Substitutions in a Minibinder Directed at a Skp1-Related Protein

The target was a Skp1-related protein from Caenorhabditis.

Target sequence: MEEKKAKCEITLKFRDDSIVVKDARIIKKMDLVNRAITSELPNWETEDTIFTLDSELPFLKAFGVFMISNILKYRPPPADDFTTTADKYPEANALDLEQLKTIIELANYTESMDFMNSIGFVIAKKLDNLEVDQIAEFFGVDCKDDEDFFDENDGWTHPKAEMFKRLNPEQAKEQEK

Starting binder sequence: MSEAEERAERAREEIQEAIRRLVQLLRSGGISEEERRRIIYQAIQFYSQRSDVIYEALAERSR

Predicted starting complex, target first:
């Protein structure tokens, strides 16, 4: 029986290149990848394993490198934590919003929930410093449509409860009670 | 335009329409800093959770 720990070489394919991941802990943070390798090779954590994820991740390698380099250390702050700053995530904080947008899309695609929520926190802190037009630009919302949408028949109101109904039905049910 | 591109465009439009309503809440006066943060966070969660549909539907990525 071999006394060394099992080695893994898990290849992730990106649009422009591949990455070989040799740390099982990183794979286990990406539920998409973890599920795929576990289904195909149930003993992959205890036996030397070479595996290539069949499907291509539709992202550039550089974003994969960023996620893989930080995924073990990035833990989201507790809900409602107003005191944690983006400095907790200095690597993500150094990036611009367009890079972070792509990174959170990659995190969601790979089902890397702790990493995704950590990046979401950094994005939220950066957006909180911006004017509403810049927040709209981040999401690709057309400012001209906003003006047309707010006609006199709808009136300016405080519509947060109504918007919560559309985006979070559980909260809307709670409010109706 | 392919069926995949049409699905991606519809998914993008749904995301943008929902977020446009959230942006309108941010323009309204009288929201607290906590409400502002919650609205921004909900928009980010909604966007990220729907973004995989766009990627799966898109026929092309930058090479």
């Amino acid at each position: 029986m071999e006394e060394k720990k099992a080695k893994c070489e898990i290849t992730l394919k990106f649009r422009d290149d591949s990455i070989v991941v040799k740390d099982a802990r990183i794979i286990k943070k990406m539920d998409l990848v973890n599920r795929a390798i576990t289904s195909e090779l149930p003993n992959w954590e205890t036996e030397d394993t070479i595996f290539t994820l069949d499907s291509e991740l539709p992202f550039l390698k550089a974003f994969g490198v960023f996620m893989i380099s930080n995924i073990l250390k990035y833990r989201p702050p507790p809900a409602d934590d107003f005191t944690t700053t983006a400095d907790k995530y200095p690597e993500a904080n150094a990036l611009d919003l367009e890079q972070l947008k792509t990174i959170i899309e990659l995190a969601n695609y790979t089902e890397s929930m702790d990493f995704m929520n950590s990046i979401g926190f950094v994005i939220a802190k950066k957006l909180d410093n911006l004017e509403v037009d810049q927040i709209a630009e981040f999401f690709g919302v057309d400012c001209k449509d906003d003006e047309d949408f707010f006609d006199e028949n709808d009136g300016w109101t405080h519509p947060k409860a109504e918007m919560f109904k559309r985006l979070n039905p559980e909260q809307a049910k709670e409010q109706e009670k | 335009m392919s069926e995949a591109e049409e699905r991606a465009e519809r998914a993008r439009e749904e995301i943008q329409e929902a977020i446009r309503r959230l942006v309108q809440l941010l323009r309204s006066g009288g929201i607290s800093e906590e409400e502002r943060r919650r609205i921004i966070y909900q928009a980010i969660q909604f966007y990220s959770q729907r973004s995989d549909v766009i990627y799966e539907a898109l026929a092309e990525r930058s090479r």

All structures and outcomes described here were computed, and none was tested by experiment.

The first variant was Tyr41→Pro/Ile44→Pro, in the binder's second helix. Tyr41 only grazed the target, whereas Ile44 lay against target Ile123, Ala124, Leu127 and Phe139. The change seemed to hurt predicted binding badly, and the starting design remained the parent sequence. No reliable complex emerged. Proline lacks the amide hydrogen needed for helical hydrogen bonding, so the pair probably disrupted the helix.

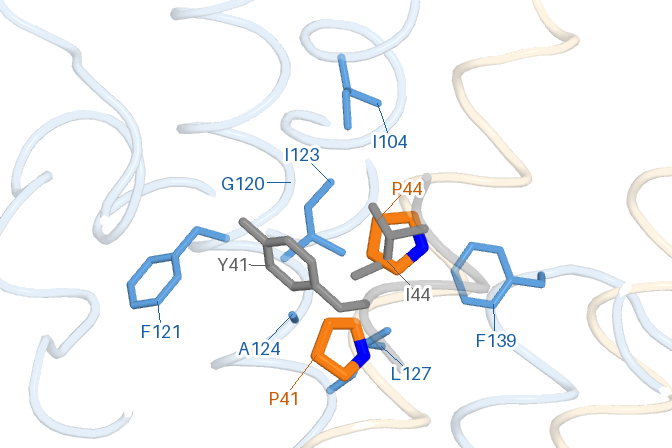
Tyr41→Pro/Ile44→Pro near target Ile123, Ala124, Leu127 and Phe139, with old side chains in gray, new ones in orange and target residues in blue. The close-ups each come from a single predicted structure, whose polar contacts are dashed; the description keeps to bonds found in a majority of the models.

Arg36→Asp/Glu56→Ile altered both ends of that helix. Arg36 formed a salt bridge with target Asp128 and hydrogen bonds to the backbone of Asp128 and Leu130; Glu56 brushed target Tyr109. The pair was predicted to strongly disfavor complex formation, and the binder found no dependable placement. Aspartate could not donate those bonds and may have repelled Asp128, although its effect was not isolated.

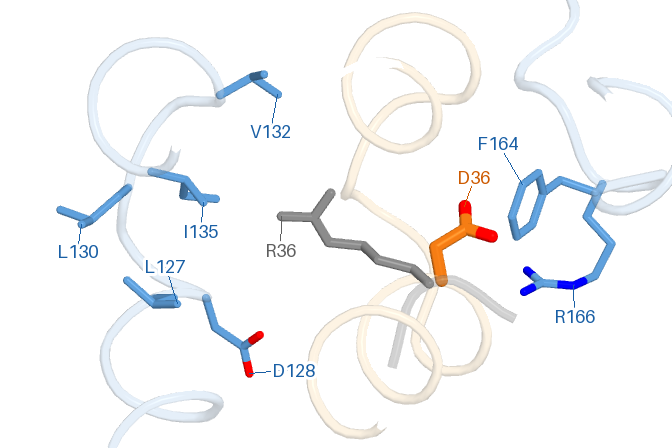
Arg36→Asp near target Leu127, Asp128 and Leu130.

Next came Tyr47→Val/Gln49→Glu, also in the second helix. Tyr47 rested on target Lys101, Glu105 and Phe139 and hydrogen-bonded to Glu105, while Gln49 scarcely reached target Asn108. With these substitutions, modelled binding was severely compromised, leaving the pose uncertain. Valine probably lacked tyrosine's reach, though the added negative charge may also have mattered.

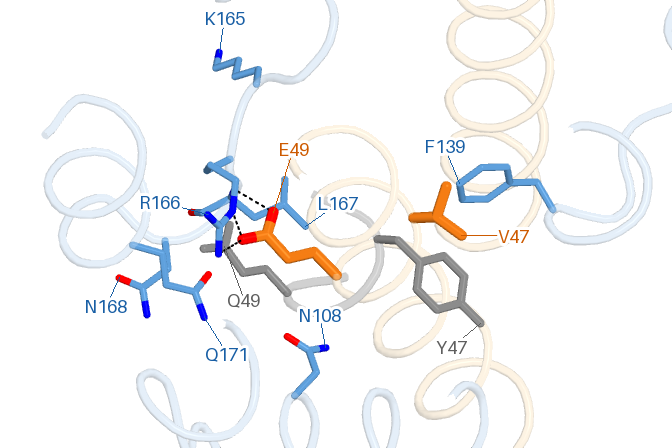
Tyr47→Val/Gln49→Glu near target Asn108, Phe139 and Leu167.

Tyr55→Phe removed a hydroxyl late in the second helix. The tyrosine contacted target Pro58, Phe59, Glu105 and Tyr109 and hydrogen-bonded to Glu105. The computed effect on binding was detrimental. Phenylalanine kept the same neighbors but lost the hydrogen bond, suggesting that the hydroxyl helped to anchor this end of the binder.

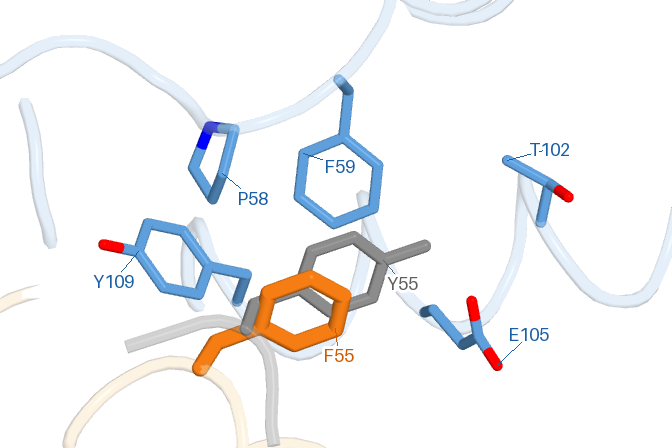
Tyr55→Phe among target Pro58, Phe59, Glu105 and Tyr109.

Gln24→Trp/Arg27→Asn lay in the first helix. Gln24 touched target Phe149 and Phe150, and Arg27 touched target Val132 and paired with Asp133. The variant was predicted to bind about as well as the parent sequence, which was retained. Trp24 met target Asp146 and Phe149, while Asn27 kept Val132 without the salt bridge. That bridge may have been dispensable, or tryptophan may have compensated.

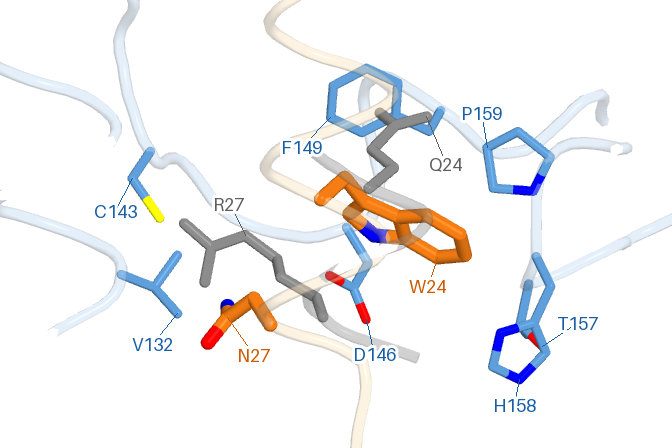
Gln24→Trp/Arg27→Asn near target Val132, Asp146 and Phe149.

Leu26→Asn replaced a first-helix residue that nestled against target Val132 and Ile135. In silico, it lowered affinity greatly. The binder shifted, and Asn26 touched only Val132. A polar amide probably suited this hydrophobic patch poorly.

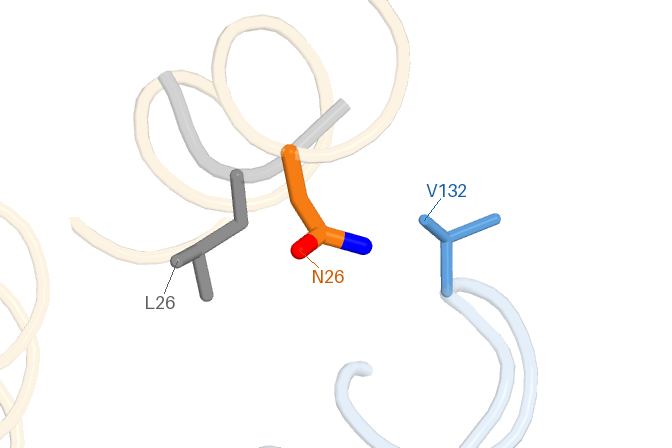
Leu26→Asn beside target Val132, with the old binder superimposed on the new pose.

Tyr55→Arg returned to the ring lying between target Pro58, Phe59, Glu105 and Tyr109. The change seemed to hurt predicted binding. In a shifted pose, arginine formed a salt bridge with Glu105 and a hydrogen bond to the Pro58 backbone, but lost Tyr109. Since phenylalanine had also fallen short, the site apparently favored an aromatic ring and a hydrogen bond donor together.

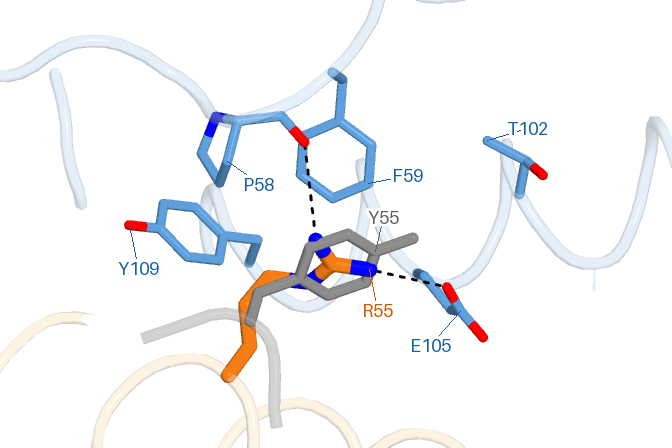
Tyr55→Arg among target Pro58, Phe59, Glu105 and Tyr109.

Ala43→Phe enlarged a second-helix residue that sat against target Phe139. It was predicted to disfavor complex formation heavily, and no trustworthy pose was found. There was probably too little room for a ring where a methyl group had fitted.

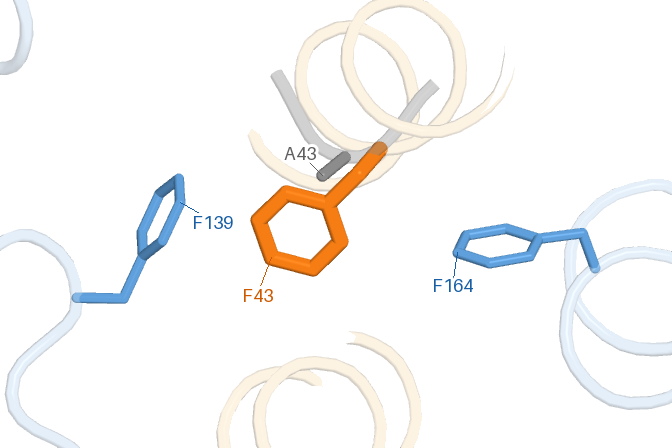
Ala43→Phe near target Phe139 and Phe164.

Tyr47→Arg changed only the tyrosine that spanned target Lys101, Glu105 and Phe139. Were it made, binding would be expected to suffer greatly. Arg47 held no stable contact with the target, despite the nearby glutamate. As valine had hinted, the position appeared to need tyrosine's broad ring, perhaps with its hydroxyl.

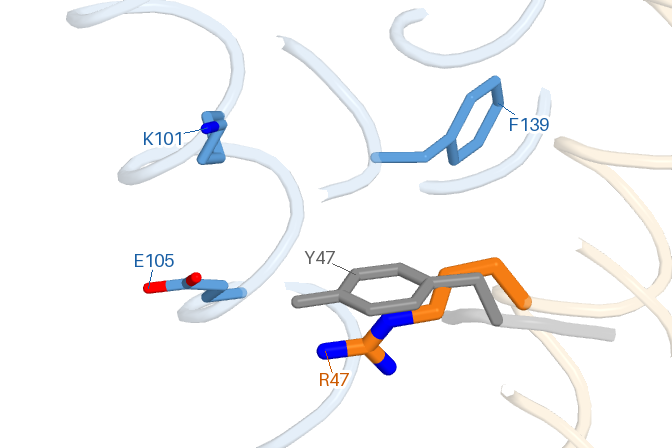
Tyr47→Arg near target Lys101, Glu105 and Phe139.

Arg37→Ser/Tyr47→Leu combined another replacement of that tyrosine with one earlier in the helix, where Arg37 touched target Phe82. The predicted effect on binding was severely detrimental, with no credible complex. Ser37 could have contributed, but the result agreed with the other variants at position 47, suggesting that hydrophobicity alone was insufficient.

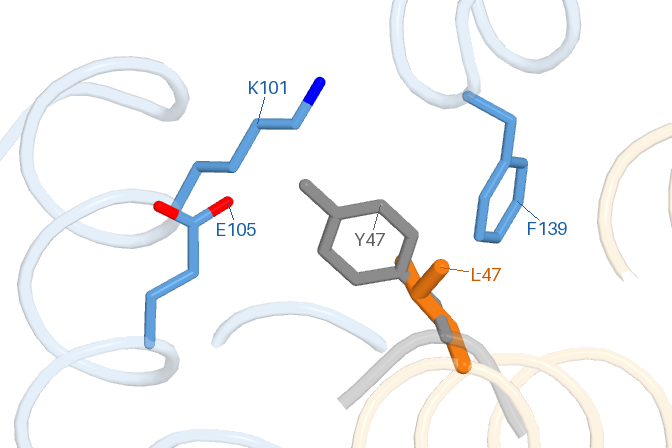
Tyr47→Leu near target Lys101, Glu105 and Phe139.

Leu25→Arg/Phe46→Leu changed a residue in each helix, neither in steady contact with the target. The variant plausibly bound better, according to the prediction, and became the parent sequence. The binder shifted: Arg25 hydrogen-bonded to target His158, Leu46 met target Met163 and Phe164, and binder Val23 gained target Ile135 and Phe139. Closer hydrophobic packing may have helped, but neither substitution could be credited alone.

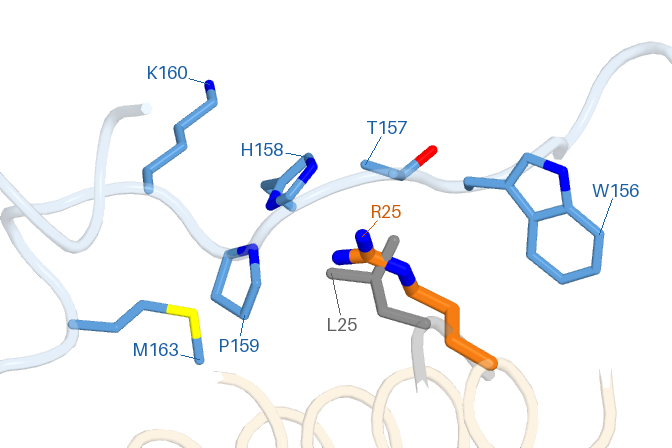
Leu25→Arg near target His158, Pro159 and Met163.

Ser48→Asn was made in this new background. The second-helix serine touched target Ile104 and Asn108, with a backbone hydrogen bond to the latter. In silico, the substitution raised affinity, and it was carried into the parent sequence. Asn48 kept the same partners, so its own contacts did not explain the gain. Elsewhere, binder Arg50 acquired a hydrogen bond to the backbone of target Phe139 as binder Gln16 lost one, which suggested a small readjustment.

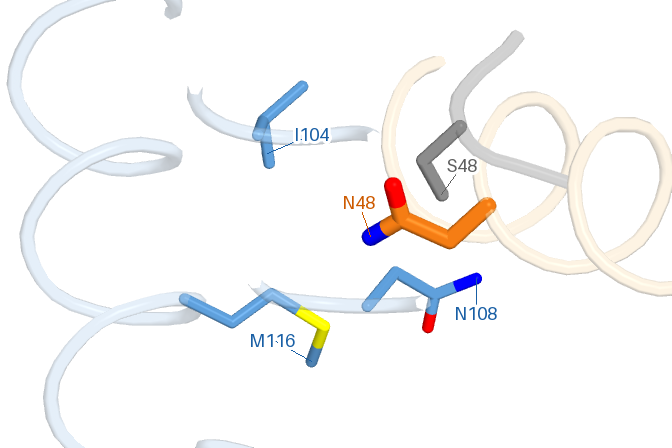
Ser48→Asn near target Ile104, Asn108 and Met116.

Glu9→Ile/Tyr55→Phe involved a first-helix glutamate without lasting target contacts and the tyrosine bonded to target Glu105. The change seemed to hurt predicted binding. The pose moved, Ile9 found no partner, and Phe55 retained only target Tyr109. Loss of the hydroxyl was the likelier cause, given the earlier single substitution.

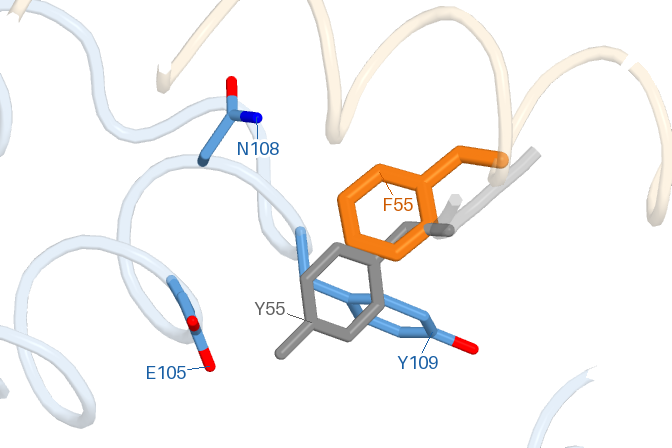
Tyr55→Phe near target Glu105, Asn108 and Tyr109, with the old binder superimposed on the new pose.

In Gln24→Ala/Arg36→Lys, the glutamine had been touching target Cys143, and the arginine bonding to target Asp128 and Leu130. The pair was predicted to leave complex formation essentially unaffected and was not adopted. Ala24 made only glancing contact. Lys36 preserved the backbone hydrogen bonds without the salt bridge, suggesting that a long, positively charged donor sufficed.

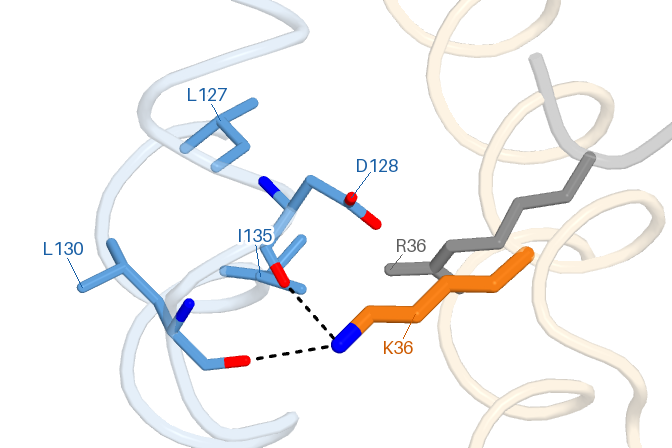
Arg36→Lys near target Leu127, Asp128 and Leu130.

Ser28→Pro/Arg63→Lys altered the loop between the helices and the binder's C-terminus, neither residue having a steady target partner. Modelled binding was largely untouched, and the parent sequence stood. Although the pose shifted, neither new residue engaged the target. Proline was presumably tolerated because it lay outside the helices.

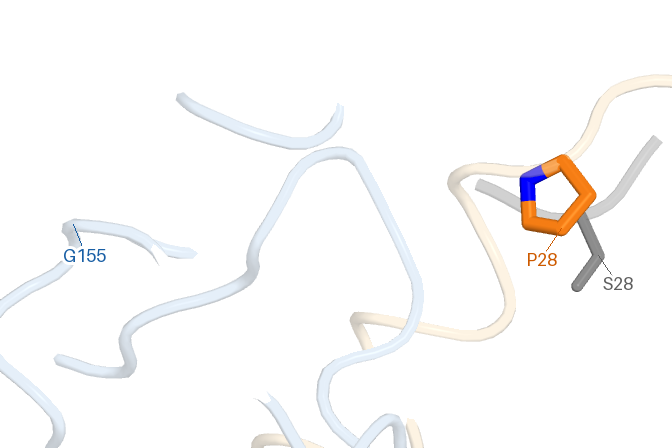
Ser28→Pro near target Gly155.

Ile15→Thr/Ile19→Trp lay in the first helix, where Ile15 had no regular target contact and Ile19 fitted against target Phe139 and Val141. The computed effect on binding was strongly detrimental. Trp19 kept only Phe139, the binder moved, and its Gln16 lost a hydrogen bond to the backbone of target Gly140. Tryptophan may have been too bulky, although Thr15 could also have weakened the binder's own packing.

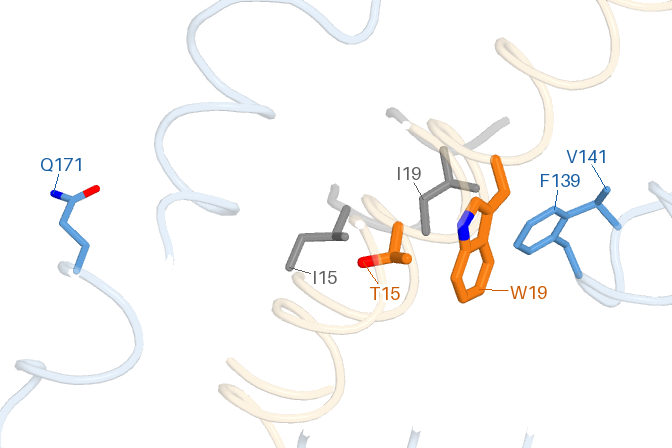
Ile15→Thr/Ile19→Trp near target Phe139, Val141 and Gln171.

The best design overall was therefore Leu25→Arg/Phe46→Leu/Ser48→Asn. It was predicted to bind far better than the starting design, and its interface was modelled with confidence.

Final binder sequence: MSEAEERAERAREEIQEAIRRLVQRLRSGGISEEERRRIIYQAIQLYNQRSDVIYEALAERSR

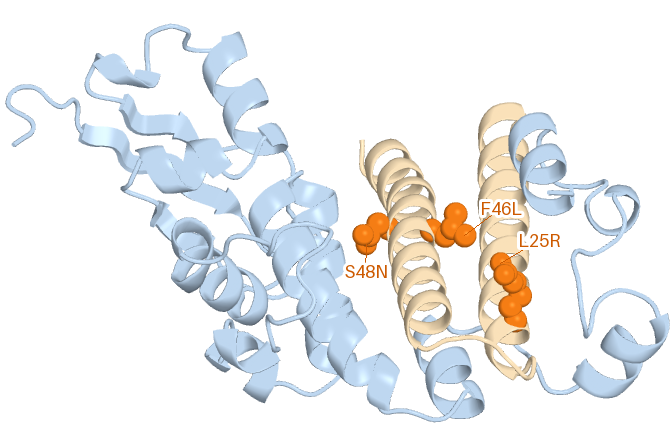
The final complex, with the target in pale blue, the binder in pale orange and the substituted side chains Arg25, Leu46 and Asn48 as orange spheres.

Taken together, the predictions favored a hydrophobic binder face of Ile19, Val23, Leu26, Ile40, Ala43 and Ile44, covering the target surface around Ala124, Val132, Ile135, Phe139 and Val141. Around it, they favored tyrosines at binder positions 47 and 55, both bonded to target Glu105, arginine or lysine at 36 beside target Asp128, and asparagine over serine at 48. Arg25 and Leu46 were favored as a pair, although their own target contacts did not persist in the final model. Binder positions 24, 27, 28 and 63 appeared tolerant.

The predictions argued against replacing either anchoring tyrosine, placing a polar residue at 26, or adding bulk at 43. Less certainly, because the substitutions came in pairs, they also disfavored tryptophan at 19, an acid at 36 and proline within the second helix.